# Editing a nanobody against Replication factor A protein 3

The target is Replication factor A protein 3 from Microbotryomycetes: MERPTPRVNSVGLSQMGAGKVVRVVGKVISLDGDYAVLELSDGGQVRVKLSRSANLADTYVEVIGKIDGEGSMSELSSCNMGASIDMPLLEKVTELWAQYPNIFPSENE

The starting nanobody, numbered sequentially along its chain: QVQLVESGGGLVQPGRSLRLSCAASGYNISFLNMAWYRQAPGKQRELVASITSSGKTDYADSVKGRFTISRDNGKNTVYLQMNSLKPEDTAVYYCNVNKSSYWGQGTQVTVSS

The predicted pose of the binder on its target:
């Protein structure tokens, strides 16, 4: 069974090292052609360097990307998630992911 | 969890300055929003200053122009420079991550002649 890319919030980003690949869901709070800033489920933010193929259009997006450090990550893929997401529920799922590593293993184990 | 240690408080005379430090460990604060709160005896805890992971700052009206929040991601530390201190600034000051409900012991600032 393949190990899924871990879903993290900003605290999770702060605990992982540069070079790790993670999945985040966030609200787009700024967007220019090269970068997006996302607000994650715990209220923290991440700056995402967008690939040329990225097409972020919705209020909420999912990004799979590589942690660069310095508050940023580089997008590997992304998708639009619509105008509304239950971010409190997402935060609960993210907490369970971190709390039960034997069910939700990290790629760096 | 983030471990945050506040320091730099003390007893000072009105008009003097103090610099508070909040050292984080176990986490990289470059991804985190940081803030200073304070709580005076008999009062509710109030936001004093905040700084986002991108460096955008905000201040309570009562401290604008006197207090400055800053961050040093290389030292994993957040600061509060407090100038022109007044007796009404007397409180326990707390560092906070992402406006969470988690609170440490804080650092006491007392402004008294």
């Amino acid at each position: 069974m393949e190990r899924p890319t871990p879903r993290v919030n900003s605290v999770g980003l702060s605990q992982m090292g540069a070079g790790k690949v993670v999945r985040v869901v966030g609200k787009v709070i700024s967007l220019d052609g090269d970068y997006a800033v996302l607000e994650l489920s715990d209220g923290g933010q991440v700056r995402v360097k967008l690939s040329r193929s990225a097409n972020l259009a919705d209020t909420y997006v999912e990004v799979i990307g590589k942690i660069d450090g310095e508050g940023s990550m580089s997008e590997l893929s992304s998708c639009n998630m619509g105008a509304s997401i239950d971010m409190p529920l997402l935060e609960k799922v993210t907490e369970l992911w971190a709390q039960y590593p034997n069910i939700f293993p990290s790629e760096n184990e | 969890q983030v471990q945050l240690v506040e320091s730099g408080g003390g007893l000072v005379q009105p008009g003097r300055s103090l610099r508070l430090s909040c050292a984080a460990s176990g986490y990289n604060i470059s991804f985190l929003n940081m803030a200073w709160y304070r709580q005076a005896p008999g009062k509710q805890r109030e936001l004093v200053a905040s700084i986002t992971s991108s460096g955008k700052t905000d201040y309570a009206d009562s401290v604008k122009g006197r207090f400055t929040i800053s961050r040093d991601n290389g030292k994993n530390t957040v600061y509060l420079q407090m100038n022109s201190l007044k007796p009404e600034d007397t409180a326990v000051y707390y560092c906070n991550v992402n406006k969470s409900s988690y609170w440490g012991q804080g650092t006491q600032v007392t402004v008294s002649s």

All structures and changes in binding described here are computational predictions, not measurements.

## Leucine in place of Tyr27, tyrosine in place of Phe31

In the binder's CDR1 loop, Tyr27 grazes target Val11, Ser14 and Gln15, while Phe31 nestles among target Leu13, Ser14, Val46, Ile67, Gly69, Gly71 and Ser72. How does this mutant compare with the starting baseline?

Result: It is a better predicted binder and becomes the baseline. Leu27 rests against target Ser14 and Gln15. Tyr31 keeps the ring's contacts except Ile67 and adds hydrogen bonds to the target backbone at Gly69 and Ser72. These bonds plausibly help, though this mutant cannot separate the two edits.

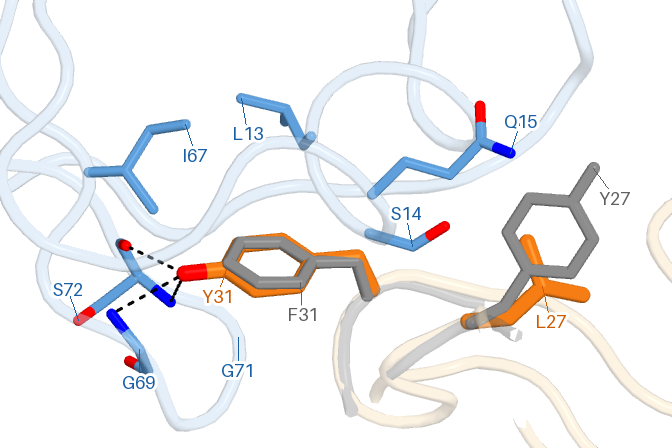
Leucine in place of Tyr27 and tyrosine in place of Phe31 (old side chains gray, new orange), with target Ser14, Gln15, Gly69 and Ser72 in blue. Only one of the repeated predictions is pictured each time, with dashes for its possible hydrogen bonds; the text counts only contacts that most of the models share.

## Valine in place of both Asn28 and Tyr31

Binder Asn28 lies against target Ser14, their backbones hydrogen-bonded. Tyr31 fills the pocket between target Leu13, Val46 and the Gly69 loop. What do two valines do?

Result: Predicted binding is greatly reduced, and the baseline stays. The mutant cannot be placed reliably, perhaps because valine lacks the ring's reach and hydroxyl, though either edit could be responsible.

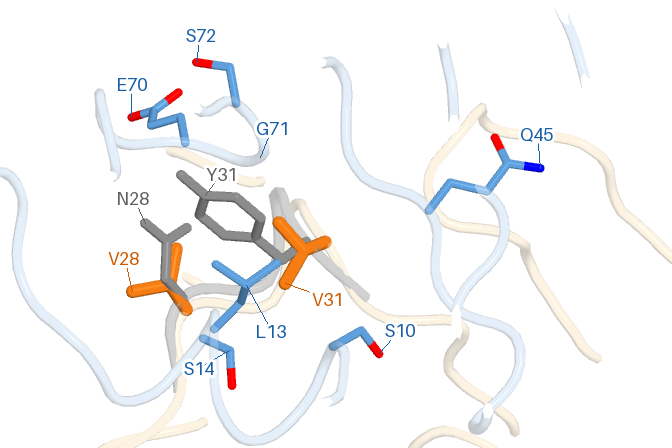
Valine in place of Asn28 and Tyr31, near target Leu13, Ser14 and Gly71.

## Valine in place of Leu27, tyrosine in place of Leu32

Both binder leucines meet a helical stretch of the target, Leu27 at Ser14 and Gln15, Leu32 at Ser10, Val11 and Ser14. What happens when one shrinks and the other grows?

Result: The mutant is far inferior by the score and is dropped. No dependable pose emerges. Tyrosine may crowd the helix, but its effect is not isolated.

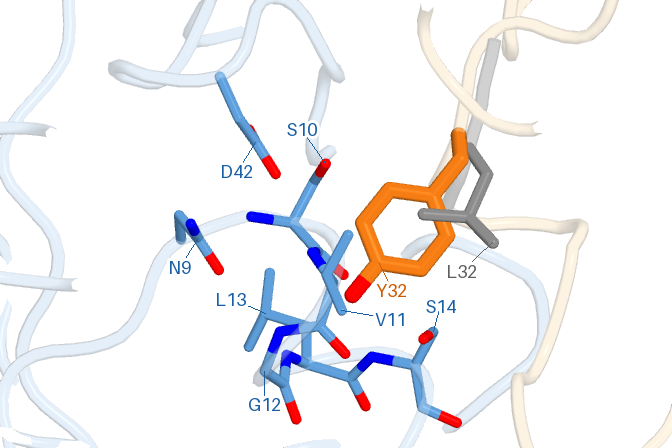
Tyrosine in place of Leu32, laid onto the baseline pose beside target Ser10, Val11 and Ser14.

## Valine in place of Gly26, aspartate in place of Asn28

Binder Gly26 only brushes target Ser14 and Gln15, and Asn28 pairs with the backbone of target Ser14. How do added bulk and charge fare?

Result: The modelled interaction gets much weaker, so neither edit is kept. With the pose uncertain, contacts offer no explanation. Lost glycine flexibility and the new negative charge are both candidates.

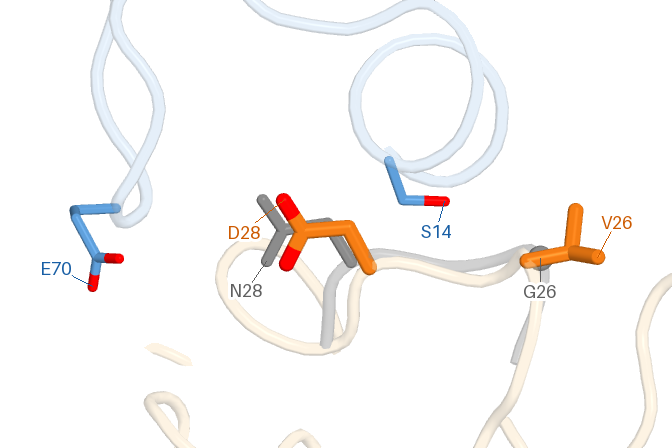
Valine in place of Gly26 and aspartate in place of Asn28, on the baseline pose near target Ser14 and Glu70.

## Leucine in place of Tyr31

Binder Tyr31 contacts the target's hydrophobic Leu13 and Val46 and bonds to its backbone at Gly69 and Ser72. How does an aliphatic side chain compare?

Result: This edit alone is predicted to be very harmful, and tyrosine stays. No convincing complex is found. Hydrophobicity seems insufficient without the long, flat ring.

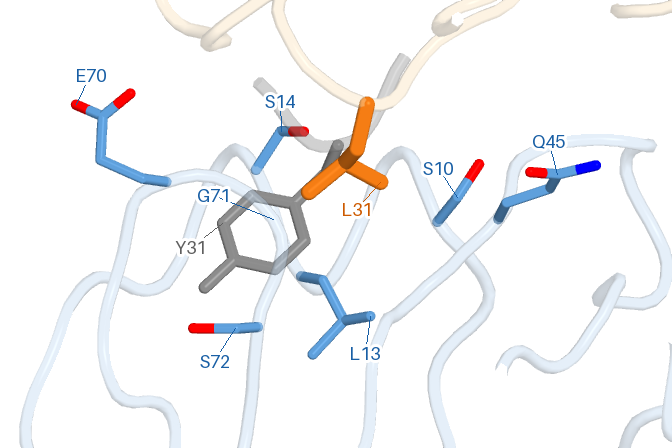
Leucine in place of Tyr31, near target Leu13, Ser14 and Ser72.

## Histidine in place of Gly26, glutamine in place of Ser54

Binder Gly26 skims target Ser14 and Gln15, while Ser54, in CDR2, hydrogen-bonds to target Gln45. What comes of enlarging both?

Result: Predicted binding is improved, and both edits join the baseline. His26 just reaches target Gln15, and Gln54 trades the hydrogen bond for packing against target Val37 and Gln45. Elsewhere, Tyr31 gains target Ile67 and Leu27 loses target Ser14. Glutamine's broader coverage of the strands may help, though the edits are not separated here.

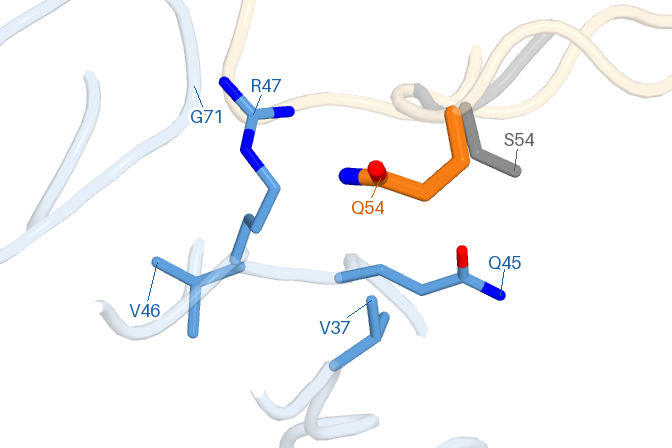
Glutamine in place of Ser54, beside target Val37 and Gln45.

## Alanine in place of Ser30

Binder Ser30 leans on target Glu70 and hydrogen-bonds to the backbone of target Gly71. What does removing its hydroxyl do?

Result: The modelled interaction gets stronger, and Ala30 is carried forward. It still touches target Glu70. Binder Asn28 gains a hydrogen bond to the target's Gly69 backbone, and Tyr31 gains bonds to target Asp68 and the Glu70 backbone. Giving up one bond apparently lets the neighbours settle better against this loop.

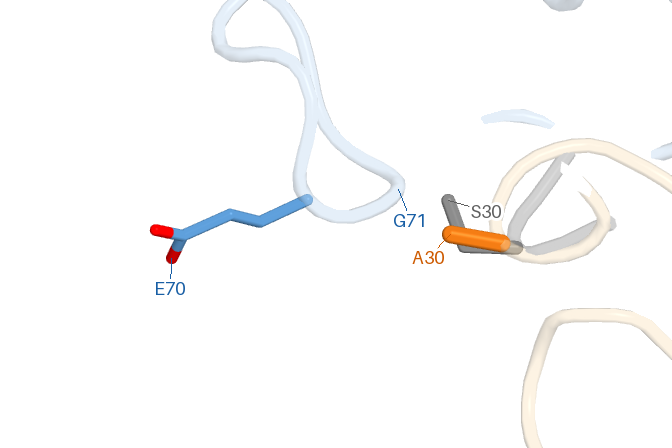
Alanine in place of Ser30, beside target Glu70 and Gly71.

## Tyrosine in place of Thr52, aspartate in place of Ser53

Binder Thr52 sits against target Gln45, whose backbone hydrogen-bonds with binder Ser53. How does this strand receive a ring and a charge?

Result: The mutant is a far poorer predicted binder and is set aside. Its placement is uncertain. Close approach to the strand may require small side chains at one or both positions.

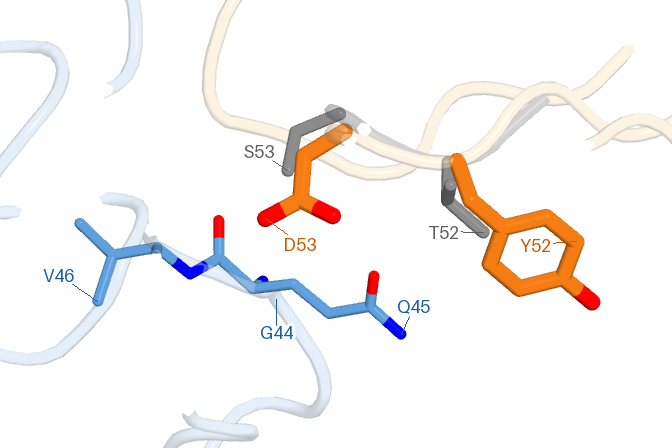
Tyrosine in place of Thr52 and aspartate in place of Ser53, on the baseline pose by target Gly44, Gln45 and Val46.

## Serine in place of Asn28, aspartate in place of Gln54

Binder Asn28 links target Ser14 and Gly69, and Gln54 covers target Val37 and Gln45. What follows from shortening both?

Result: Predicted binding is sharply reduced, and the baseline holds. Ser28 keeps the contacts with target Ser14 but loses the Gly69 bond, while Asp54 hardly reaches target Gln45. Binder Tyr31 also loses hydrogen bonds to target Asp68 and the Glu70 and Gly71 backbones. Lost packing and a loosened loop network may both contribute.

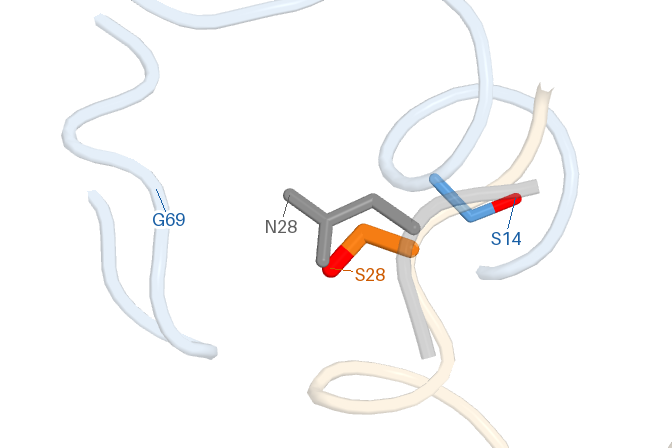
Serine in place of Asn28, with target Ser14 and Gly69.

## Serine in place of Gln54

Binder Gln54 lies across target Val37 and Gln45. How does the original serine compare now?

Result: It is inferior by the score, so glutamine remains. Ser54 recovers its hydrogen bond to target Gln45 but gives up the packing, suggesting that surface coverage is worth more here than that bond.

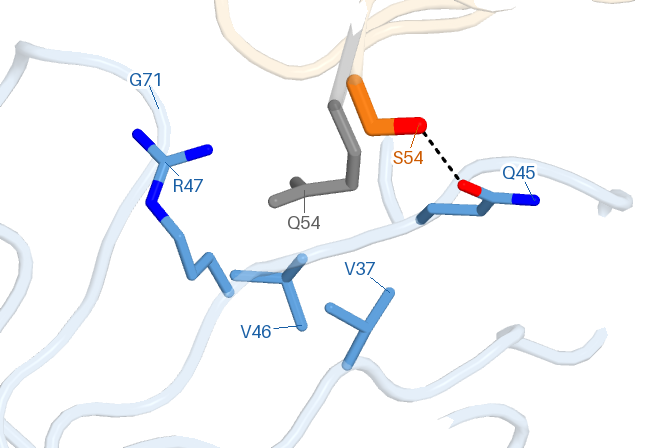
Serine in place of Gln54, near target Val37 and Gln45.

## Serine in place of both Ala30 and Leu32

Binder Ala30 touches target Glu70, and Leu32 covers target Ser10, Val11 and Ser14. What do two small polar residues do?

Result: Together they are predicted to be very harmful and are discarded. No trustworthy pose is found. Earlier baselines docked with Ser30, so losing leucine's hydrophobic contact is the likelier main cause.

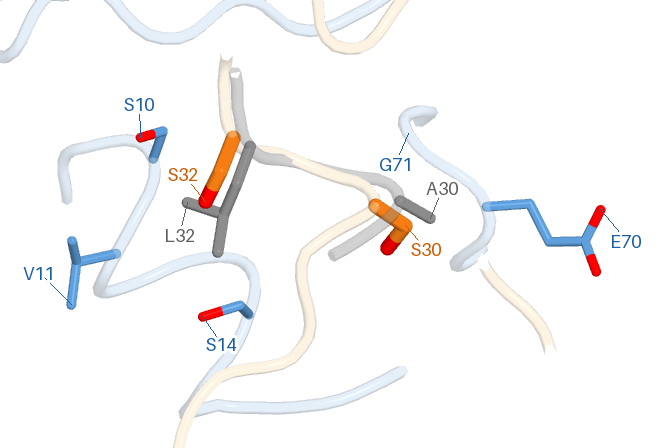
Serine in place of Ala30 and Leu32, near target Val11, Ser14 and Glu70.

## Glutamate in place of His26

Binder His26 makes only glancing contact with target Gln15. Does a negative charge matter here?

Result: Predicted binding is essentially unchanged, and the baseline keeps histidine. Glu26 likewise just grazes target Gln15, so the position is probably too peripheral for the swap to count.

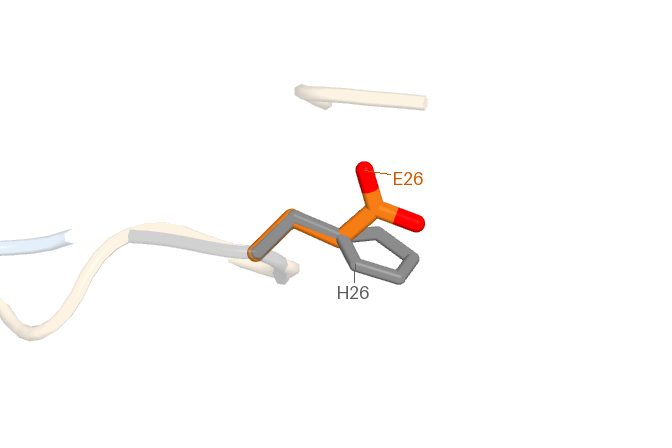
Glutamate in place of His26, with no target residue close enough to draw.

## Asparagine in place of Tyr31

Besides filling its pocket, binder Tyr31 now hydrogen-bonds to target Asp68 and along the backbone from Asp68 to Ser72. How does an amide fare?

Result: The modelled interaction gets far weaker, and the edit is rejected. The mutant has no reliable placement. Asparagine can form hydrogen bonds but is probably too short to fill the pocket and reach the loop.

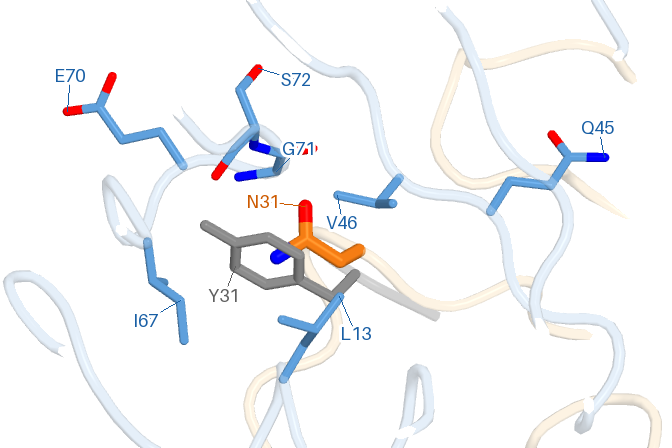
Asparagine in place of Tyr31, on the baseline pose among target Leu13, Val46 and Ile67.

## Tyrosine in place of Ser53

Binder Ser53 bonds to the backbone of target Gln45. What if its hydroxyl sits on a ring?

Result: The mutant is a much poorer predicted binder, so serine stays. No clear pose results. Tyrosine likely holds its hydroxyl too far out for that bond and crowds the strand.

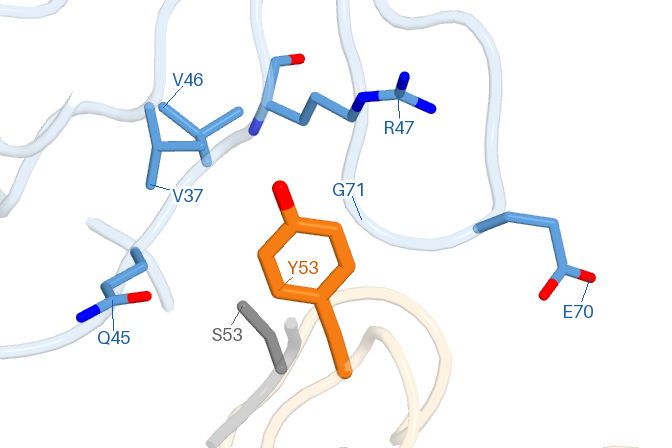
Tyrosine in place of Ser53, near target Gln45, Val46 and Arg47.

## Phenylalanine in place of Tyr31

Binder Tyr31 combines ring packing with hydrogen bonds along target Asp68 to Ser72. What is the effect of deleting its hydroxyl?

Result: Predicted binding is reduced, and tyrosine is retained. Phe31 keeps all the packing but none of the hydrogen bonds. The loss is milder than with leucine or asparagine, suggesting that the ring seats the binder and the hydroxyl adds to its hold.

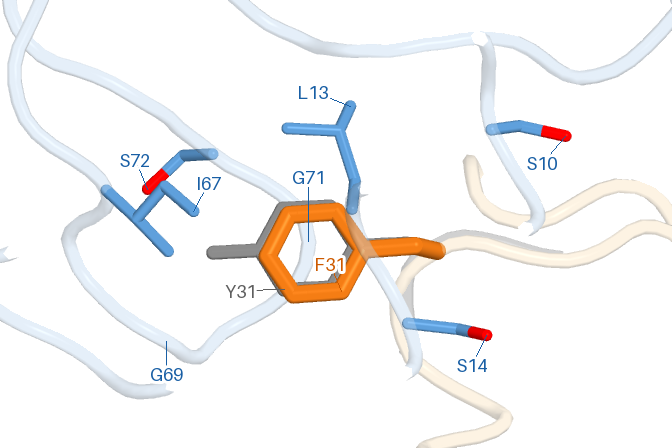
Phenylalanine in place of Tyr31, among target Leu13, Ile67, Gly69 and Ser72.

## Leucine in place of Tyr31, histidine in place of Asn98

Binder Tyr31 occupies the pocket by target Leu13 and Val46, while Asn98, in CDR3, hydrogen-bonds to target Ser10 and Asp42. How do these edits combine?

Result: The pair is far inferior by the score and is not adopted. The pose is unresolved. Leucine alone was already very damaging in the predictions, so little can be learned about histidine.

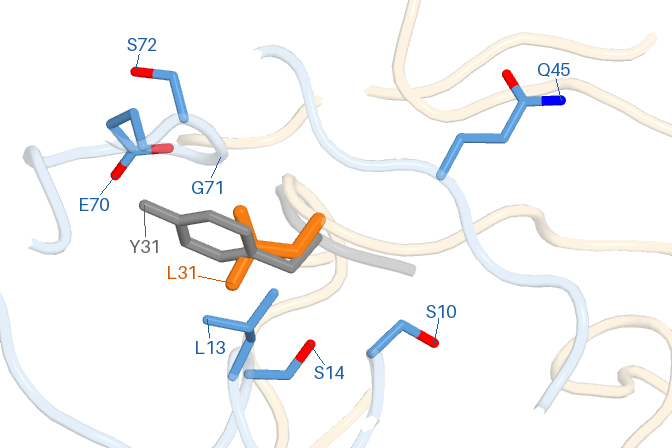
Leucine in place of Tyr31, with target Ser10, Leu13 and Gly71.

## Serine in place of Leu32, leucine in place of Thr52

Binder Leu32 meets target Ser10, Val11 and Ser14, and Thr52 meets target Gln45. What happens when hydrophobic bulk shifts from one site to the other?

Result: Predicted binding is heavily reduced, leaving the baseline as it was. No credible pose is found. Serine may again leave the helix uncovered, while the effect of Leu52 remains unknown.

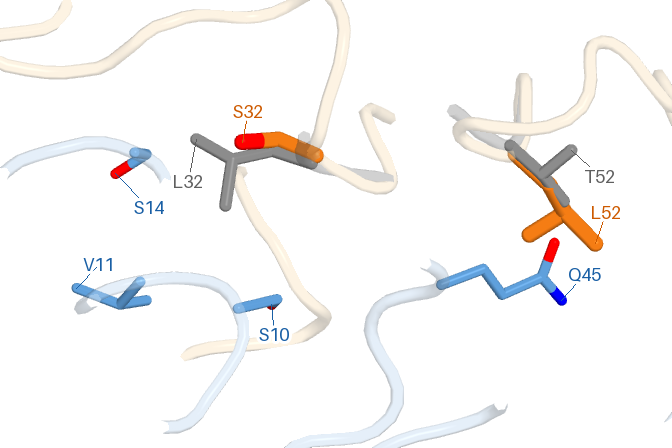
Serine in place of Leu32 and leucine in place of Thr52, on the baseline pose near target Val11 and Gln45.

## Serine in place of both Tyr31 and Leu32

These binder neighbours together span target Ser10, Val11, Leu13, Ser14, Val46 and the Gly69 loop. How does trimming both turn out?

Result: The modelled interaction gets much weaker, and both edits are dropped. The binder cannot be positioned with confidence, probably because two serines supply too little packing surface.

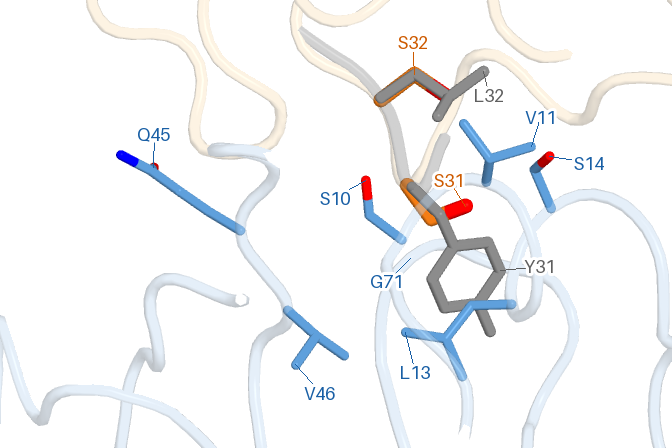
Serine in place of Tyr31 and Leu32, on the baseline pose by target Val11, Leu13 and Val46.

## Aspartate in place of Asn28, isoleucine in place of Leu32

Binder Asn28 bonds to the backbones of target Ser14 and Gly69, and Leu32 rests on target Ser10, Val11 and Ser14. What do replacements of similar size do?

Result: They are predicted to be very harmful, and the baseline stands. Asp28 keeps target Ser14 but loses the Gly69 bond, and Ile32 loses target Ser14. Binder Leu27 shifts from target Gln15 to Ser14, while Tyr31 loses bonds to target Asp68 and the Glu70 backbone. Aspartate lacks asparagine's donor group and may be repelled by the acidic loop, but isoleucine's different branching could also matter.

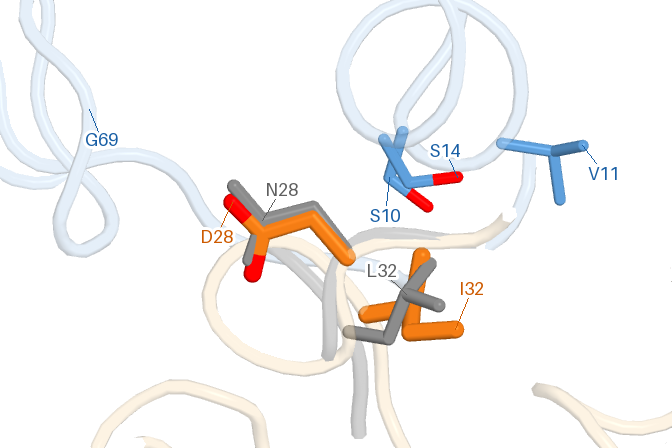
Aspartate in place of Asn28 and isoleucine in place of Leu32, with target Ser10, Val11, Ser14 and Gly69.

## The final design and what the target favors

The best design is the mutant that introduced alanine in place of Ser30, which also carries His26, Leu27, Tyr31 and Gln54. It is a far better predicted binder than the start, with a confidently modelled interface.

Its sequence: QVQLVESGGGLVQPGRSLRLSCAASHLNIAYLNMAWYRQAPGKQRELVASITSQGKTDYADSVKGRFTISRDNGKNTVYLQMNSLKPEDTAVYYCNVNKSSYWGQGTQVTVSS

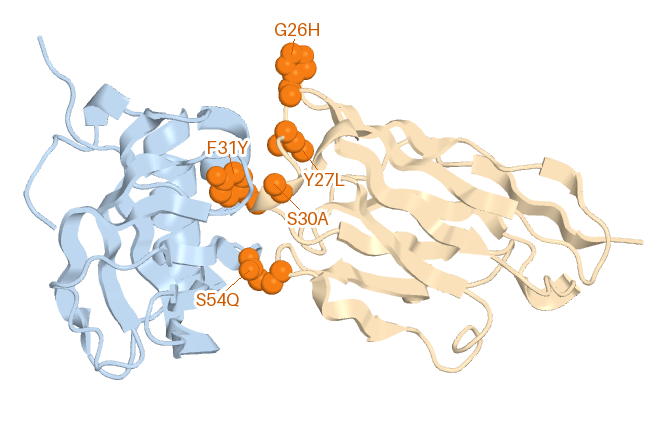
The final complex, with the target pale blue, the binder pale orange and side chains that differ from the start as orange spheres.

The predictions favor an aromatic anchor at binder position 31, preferably tyrosine, whose ring lies between the target's helix and strands while it hydrogen-bonds along Asp68 to Ser72. Alanine at 30 appears to support that network better than serine. They also favor keeping Asn28 as a neutral donor to target Gly69 and Leu32 as a hydrophobic cover for the helix, although both were changed only alongside other edits.

Along the target's Gln45 strand, the predictions favor a small hydrogen-bonding serine at binder position 53 and a glutamine at 54 long enough to reach target Val37. Binder Leu27, Thr52 and Asn98 make contacts whose value was never isolated, and Asn33, bonded to the backbone of target Gly43, was never edited. Position 26 accepts histidine or glutamate about equally.

The predictions argue most clearly against small or non-aromatic residues at 31, a bulky ring at 53 and shortening at 54. With less certainty, they also warn against aspartate at 28 and against replacing Leu32.